Mutating a nanobody against a RelE/ParE family toxin

The target is a type II toxin-antitoxin system RelE/ParE family toxin from Pseudomonadota: MGTAQSQKYLLELRRIIRLLADTPSLGKFRADIGLDILSFPYVSHVIYYVVHEQQLVVFGVLHKRMMPLNHLAEREVI

The starting nanobody, numbered sequentially rather than by an antibody scheme: QVQLQESGGGLVQAGGSLRLSCAASGNTFDTDLMGWYRQAPGKEREFVAAIYDDGTPTYADSVKGRFTISRDNAKNTVYLQMNSLKPEDTAVYYCASIQYLYWGQGTQVTVSS

Predicted starting complex, target first:
Amino acid sequence: MGTAQSQKYLLELRRIIRLLADTPSLGKFRADIGLDILSFPYVSHVIYYVVHEQQLVVFGVLHKRMMPLNHLAEREVI
Amino acid sequence: QVQLQESGGGLVQAGGSLRLSCAASGNTFDTDLMGWYRQAPGKEREFVAAIYDDGTPTYADSVKGRFTISRDNAKNTVYLQMNSLKPEDTAVYYCASIQYLYWGQGTQVTVSS
């Protein structure tokens, strides 16, 4: 894994998270995971977040092939 | 690299309609979330509408009921039908491939009172 590729991915992810913070309704609600939980697909991953007190809280970024309930219980909130 | 070309902008009187088009070319993406943002003079760019490849749309509150987004996946083209236009809708409208952060160059919409 090259450092330039990792830096590009993180910069783009940061830009996507900013976009979601500005417009949370871009994501799809995931009632199967929990109340008010939203997901947004990005490349091969899915960003999971909620809006709390007018702030975007990302609590998971999982590969699109992962089952969210199994993996989100094991992950820290970002 | 994806190229996004907007068209259909122009000058229209309040209450009128315009239809914007955005053609995607180059490395086109099958599952893109496509959409429209706009930027009025002296203001920040704001979200207008988006549509998933399955046709699921979402809209900013300010345009709900007046604007309709649609897409033709066979042509890699997204449309924004803008009805009941108001002077507040005056802006440069940008087509976006939102998941991949690609942006068009914009098309001007001017709504006169």

All structures and binding effects described here come from computation, not from measurement.

1. After two mutations, Y to G at position 52 in CDR2 and L to R at position 101 in CDR3, the binder shows a predicted loss in affinity. In the starting design, Y52 hydrogen-bonds to the backbone of target L26 and rests against target K28, while L101 lies against the target's helical residues E12, R15 and I16. The variant cannot be placed reliably on the target. Either removing the ring or putting a charge beside target R15 could be responsible. The starting design remains the running best.

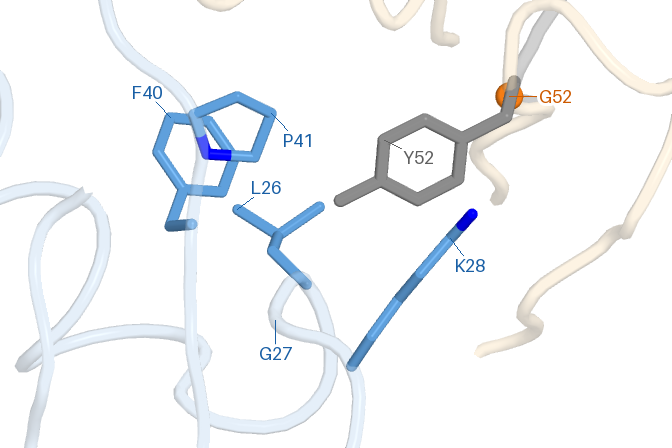
Y to G at position 52, overlaid on the earlier pose, with the old side chain gray, the new residue orange and target L26, K28, F40 and P41 blue. In every panel, a dashed line is a polar contact in that particular model; a bond that most other predictions lack is treated as absent in the text.

2. After T to S at position 58 in CDR2, the binder is predicted to hold the target about as tightly as the running best does. T58 only grazes target S25, whereas S58 forms a hydrogen bond with it. A surface hydrogen bond often just replaces one to water, which may explain the lack of gain. The mutation is not kept.

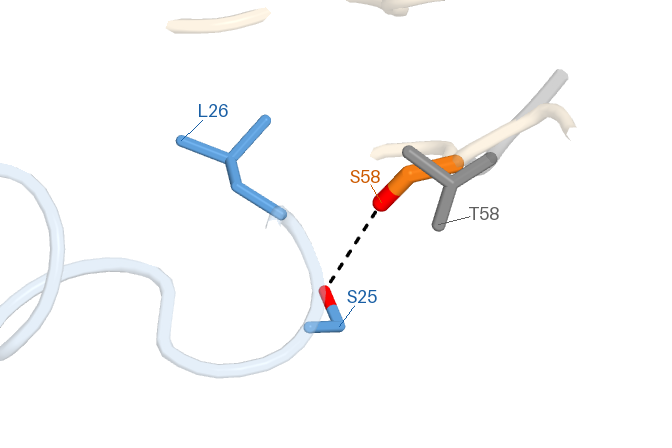
T to S at position 58, beside target S25 and L26.

3. The predicted effect of T to Y at position 58 with L to I at position 101 is weaker binding. Beforehand, T58 brushes target S25 and L101 sits against the target helix; afterwards, no dependable binding arrangement emerges. Tyrosine adds bulk, and isoleucine branches closer to the backbone than leucine, so either might fit poorly. Both are dropped.

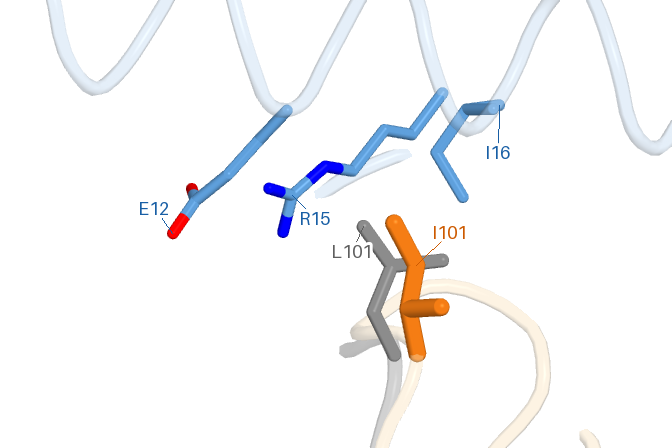
L to I at position 101, overlaid on the earlier pose, with target E12, R15 and I16.

4. With Q to W introduced at position 99 in CDR3, the modelled affinity falls. Q99 lies against target F40 and hydrogen-bonds to the backbone of target P41, both in a strand. The variant's placement is uncertain, so its contacts cannot explain the loss. Perhaps the loop does not settle around the larger ring in this particular sequence. The running best is unchanged.

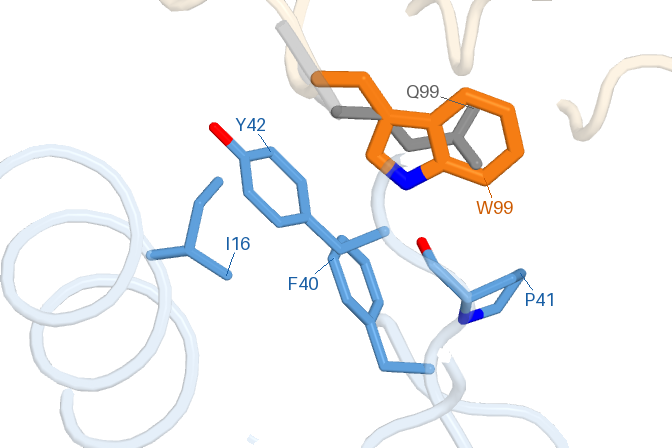
Q to W at position 99, near target I16, F40, P41 and Y42.

5. For D to E at position 32 in CDR1, the computed result is tighter binding. D32 has no lasting contact with the target, but E32 packs against target P41. Glutamate keeps the negative charge and adds a methylene group, so the benefit plausibly comes from its longer reach. This design becomes the running best.

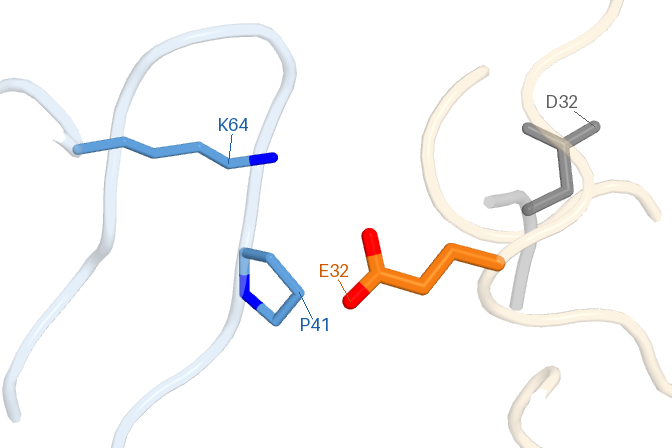
D to E at position 32, with target P41 and K64.

6. After Y to L at position 52 and L to Y at position 101, the binder shows a large predicted loss in affinity. In the running best, Y52 bonds to the backbone of target L26 and lies against target K28 and P41, while L101 touches target R15 and I16. The variant has no trustworthy pose. Leucine lacks both the flat ring and the hydroxyl of Y52, though the extra bulk at position 101 may also matter. Neither mutation is kept.

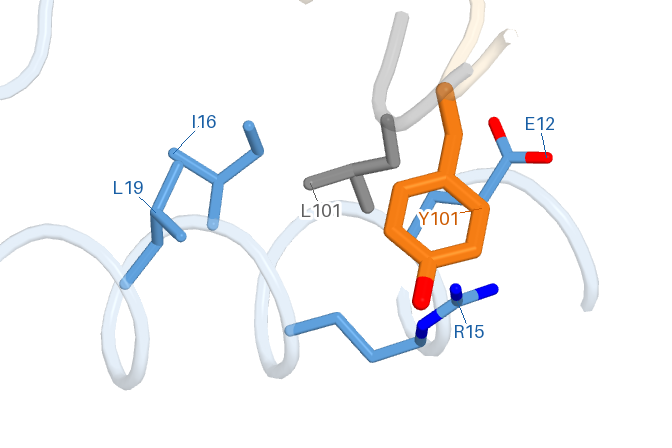
L to Y at position 101, overlaid on the earlier pose, with target E12, R15, I16 and L19.

7. After Y to F at position 52 and L to Y at position 101, the binder is expected to hold the target more loosely than the running best does. F52 still meets target K28 and P41 but has no hydroxyl for the backbone hydrogen bond. Y101 keeps target R15 and trades target I16 for L19, which binder Y37 loses. Binder E32 gains a salt bridge to target K64, and binder T56 reaches target K28. Only position 52 differs from step 6, so the milder loss suggests that an aromatic ring suits this site better than leucine. The pair is discarded.

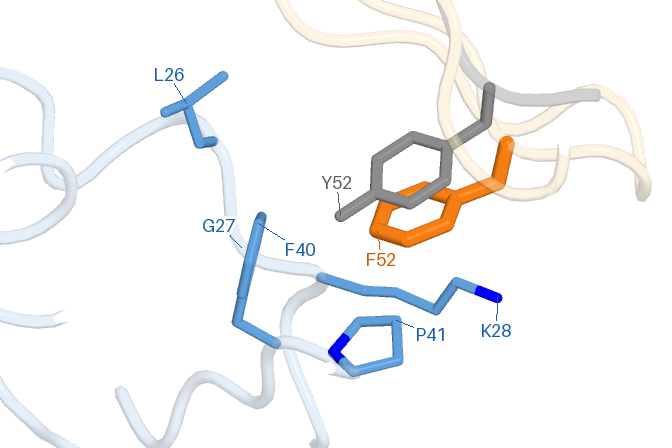
Y to F at position 52, among target L26, G27, K28, F40 and P41.

8. The predicted effect of L to Y at position 33 in CDR1 is that binding gets weaker. Like leucine, the tyrosine contacts target F40, and it adds packing and a backbone hydrogen bond with target L26. Binder E32 also pairs with target K64. However, binder Y37 and L101 lose target L19 and I16 respectively. The larger ring may make its local gains at the expense of the fit along the helix. The running best keeps L33.

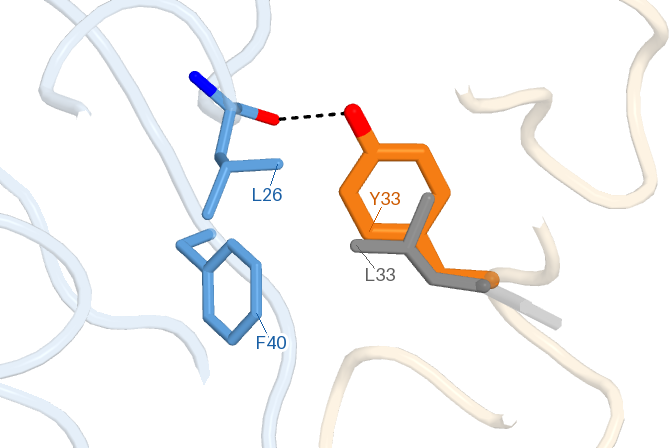
L to Y at position 33, beside target L26 and F40.

9. With L to R at position 33 and Y to R at position 52, the predicted affinity falls sharply. The original residues cover target F40 and the neighbouring L26, K28 and P41, and the variant finds no convincing placement. Positive charges are probably a poor match for a largely nonpolar patch bordered by a lysine, although the two mutations cannot be judged separately. Both are dropped.

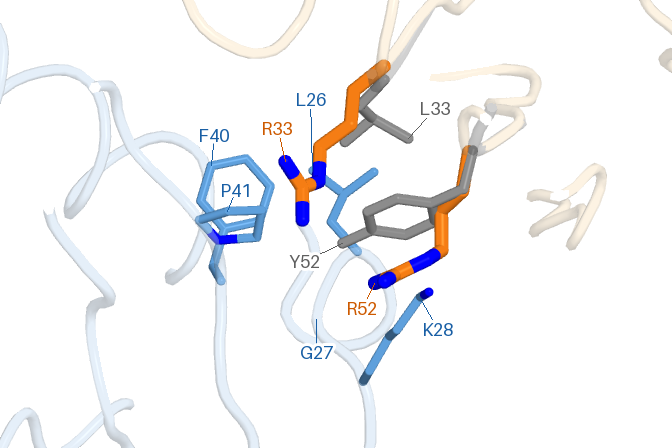
L to R at position 33 and Y to R at position 52, overlaid on the earlier pose, with target L26, K28, F40 and P41.

10. For D to R at position 54 in CDR2 with I to Y at position 98 in CDR3, the computed result is much weaker binding. D54 forms a salt bridge with target K28, and I98 rests on target L26. The new contacts cannot be assigned with confidence. Reversing the charge presumably turns attraction into repulsion, and the tyrosine may add crowding. The running best stands.

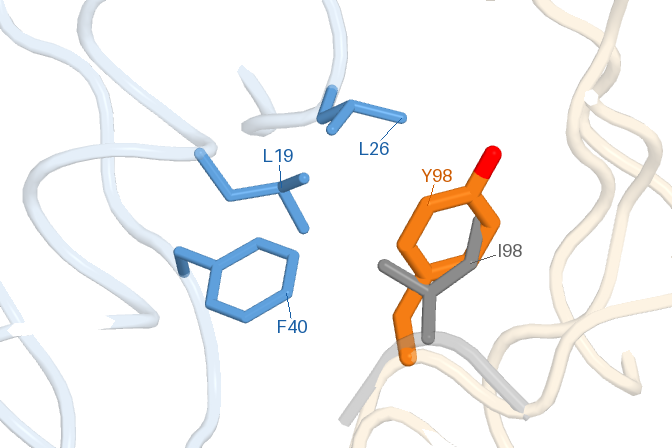
I to Y at position 98, overlaid on the earlier pose, with target L19, L26 and F40.

11. After Y to R at position 52 and T to D at position 58, the binder shows a large loss in modelled affinity. Y52 normally ties down the target loop at L26 and K28, while T58 only skims target S25. The variant's binding mode is unresolved. Sharing R52 with step 9 casts suspicion on the arginine, but neither step isolates it. These mutations are not carried forward.

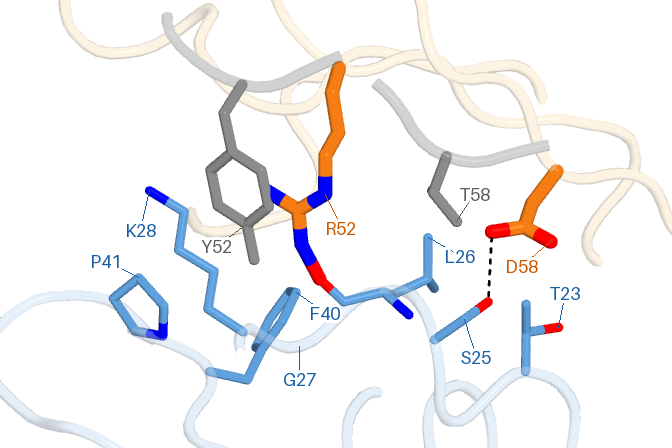
Y to R at position 52 and T to D at position 58, with target S25, L26, K28, F40 and P41.

12. After Y to I at position 52 and Q to E at position 99, the binder is predicted to hold the target far more loosely than the running best does. Isoleucine cannot reproduce the hydrogen bond from Y52 to the backbone of target L26, and glutamate puts a charge where Q99 lies against nonpolar target F40. Both are plausible costs, but there is no reliable pose to check them against. The pair is set aside.

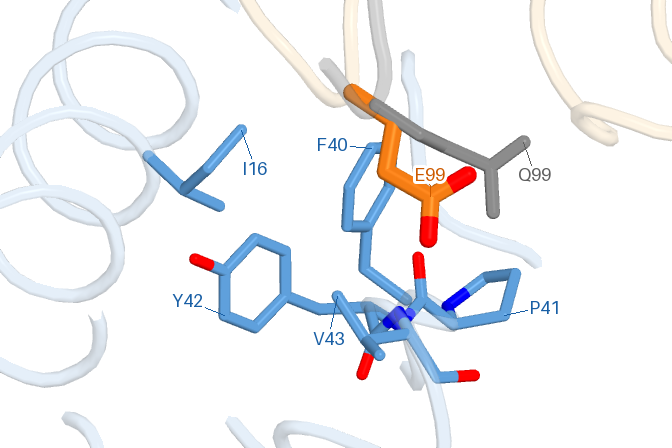
Q to E at position 99, overlaid on the earlier pose, with target F40, P41, Y42 and V43.

13. The expected effect of L to V at position 33 with T to D at position 56 in CDR2 is stronger binding. L33 contacts target F40, while the shorter V33 meets both F40 and P41. T56 has no stable contact, and D56 just reaches target K28. Elsewhere, binder E32 forms a salt bridge with target K64, and binder I98 gains target F40. Valine may let the surfaces sit closer, and aspartate may attract the lysine; their shares are unknown. Both join E32 in the running best.

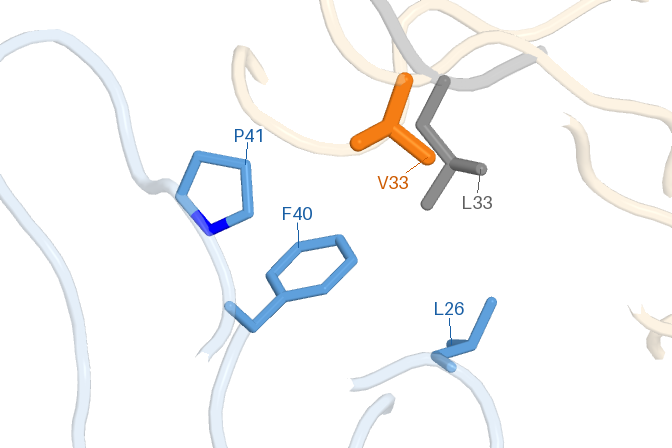
L to V at position 33, with target L26, F40 and P41.

14. With Y to W at position 52 and I to Y at position 98, the computed affinity falls. W52 keeps the tyrosine's contacts, including the backbone hydrogen bond, and spreads over target L26, G27 and F40. Y98 keeps target F40 and adds target L19. Among other rearrangements, binder F47 replaces Y37 against target L19, and binder L101 leaves target R15 for Y42. The contacts do not explain the loss, a reminder that broader contact need not mean better fit. Neither mutation is kept.

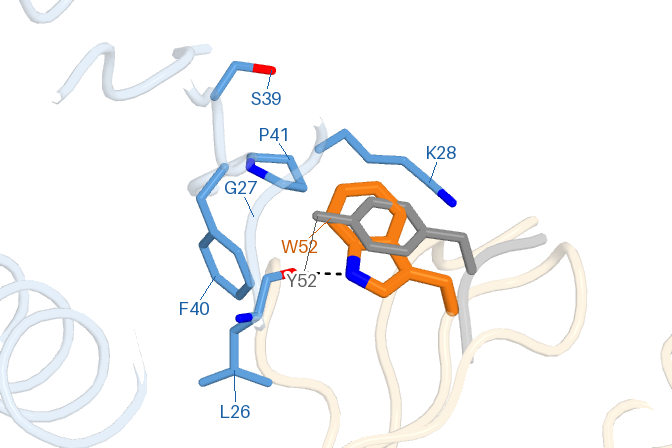
Y to W at position 52, among target L26, G27, K28, F40 and P41.

15. For Q to W at position 99, the computed result is tighter binding. In the running best, Q99 makes only glancing contact with the target. W99 lies along target F40, P41, Y42 and V43, hydrogen-bonds to the backbone of P41, and uses its own backbone to bond with target R15. Binder Y52 adds a bond to the backbone of target K28, and binder F47 and T58 gain target S25 and L26 respectively. Binder E32 loses target P41 and K64, and binder Y37 loses target L19. The same mutation is unfavourable in step 4, so its value appears to depend on one or more of E32, V33 and D56. W99 enters the running best.

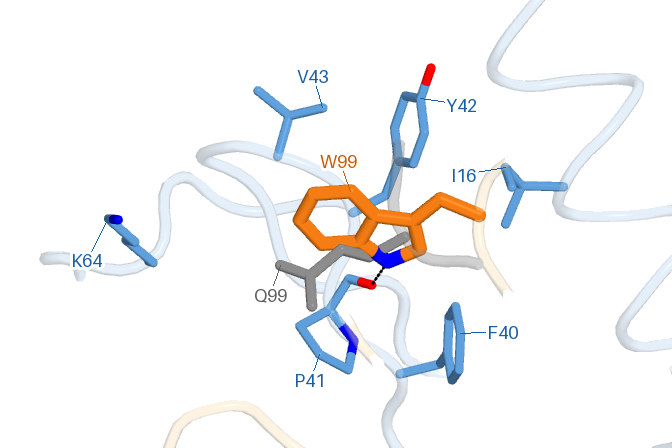
Q to W at position 99, with target F40, P41, Y42, V43 and K64.

16. After V to G at position 33, the binder shows a large predicted loss in affinity. V33 sits against target F40 and P41, and without it the binder cannot be placed with confidence. Glycine probably leaves a gap and may loosen CDR1. Together with step 8, this suggests that the site prefers a nonpolar side chain of modest size. V33 stays.

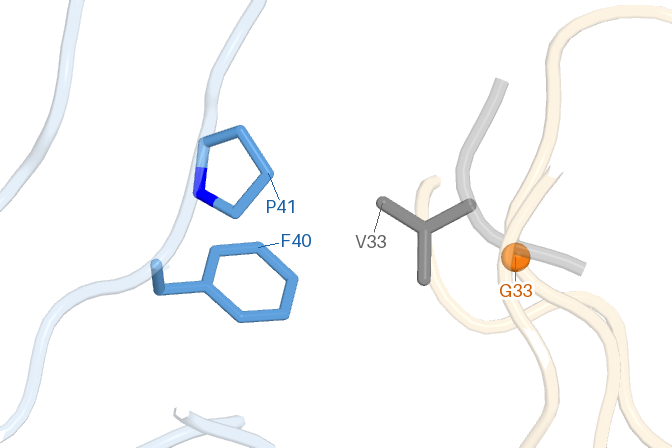
V to G at position 33, beside target F40 and P41.

17. After F to D at position 29 in CDR1 and Y to F at position 59 in CDR2, the binder is predicted to hold the target more tightly than the running best does. Position 29 has no persistent target contact before or after, and position 59 only grazes target S25 in both forms, so direct contacts do not explain the gain. Elsewhere, binder E32 recovers target P41 and K64, and binder Y100 gains target R15, while binder Y52 and L101 lose packing with target F40 and L19 respectively. An indirect effect on loop shape is possible. Both mutations are carried forward.

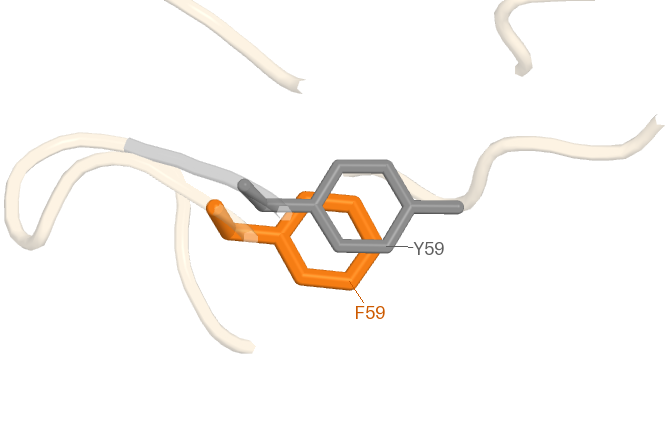
Y to F at position 59, with no target residue near enough to be drawn.

18. The predicted effect of Y to H at position 100 with L to A at position 101, both in CDR3, is weaker binding. Y100 packs against target R15 and Y42 and hydrogen-bonds to the latter, whereas H100 merely brushes them. L101 by now only skims target L19, and A101 makes no regular contact. Binder E32 and V33 also lose target P41. Y100 has more to give up, so its replacement is the likelier cause, though it is not tested alone. The pair is dropped.

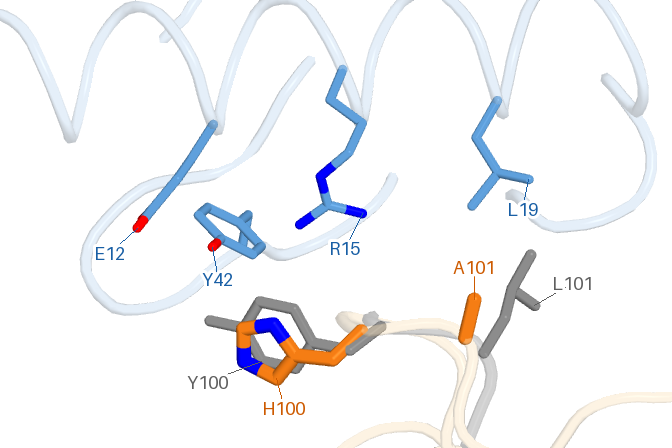
Y to H at position 100 and L to A at position 101, with target E12, R15, L19 and Y42.

The overall best is the design from step 17, which carries D29, E32, V33, D56, F59 and W99. It is predicted to bind far better than the starting nanobody, and its interface is modelled with confidence.

Its sequence: QVQLQESGGGLVQAGGSLRLSCAASGNTDDTEVMGWYRQAPGKEREFVAAIYDDGDPTFADSVKGRFTISRDNAKNTVYLQMNSLKPEDTAVYYCASIWYLYWGQGTQVTVSS

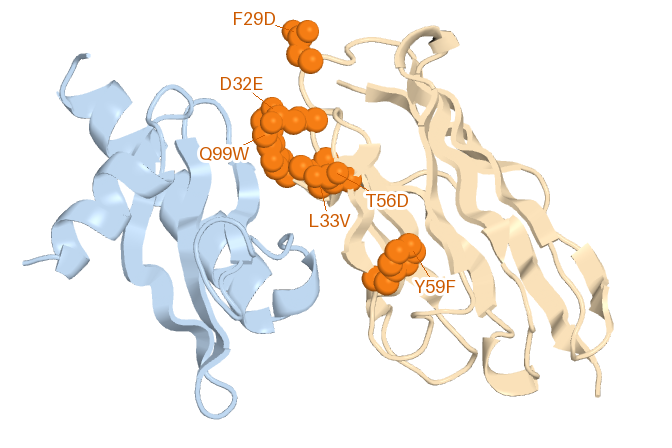
The whole final complex, with the target pale blue, the binder pale orange and the side chains that differ from the start as orange spheres.

The predictions favor a binder that grips both the target loop around K28 and the target strand from F40 to Y42. Binder position 52 bridges them, and tyrosine suits it: the ring packs against target K28 and P41, and the residue hydrogen-bonds to the backbone of target L26 and K28. Every design that replaces it fares worse, though always with a second mutation present. Acidic side chains match the nearby lysines, with binder D54 and D56 pairing with target K28 and binder E32 reaching target K64.

For the nonpolar surface, the predictions favor a compact valine at binder position 33 against target F40 and P41, and isoleucine at position 98 against target L26 and F40. Binder F47 and T58 also cover target S25 and L26. Large aromatics suit the next stretch: tryptophan at binder position 99 along the strand, given the supporting mutations, and tyrosine at position 100 against target R15 and Y42.

The clearest things to avoid are glycine and tyrosine at binder position 33. Paired mutations also argue, less directly, against arginine at positions 33, 52 and 54, tyrosine at position 98, histidine at position 100, and replacing L101. Finally, a mutation's predicted effect can reverse as the rest of the binder changes, so a discarded one may deserve another try.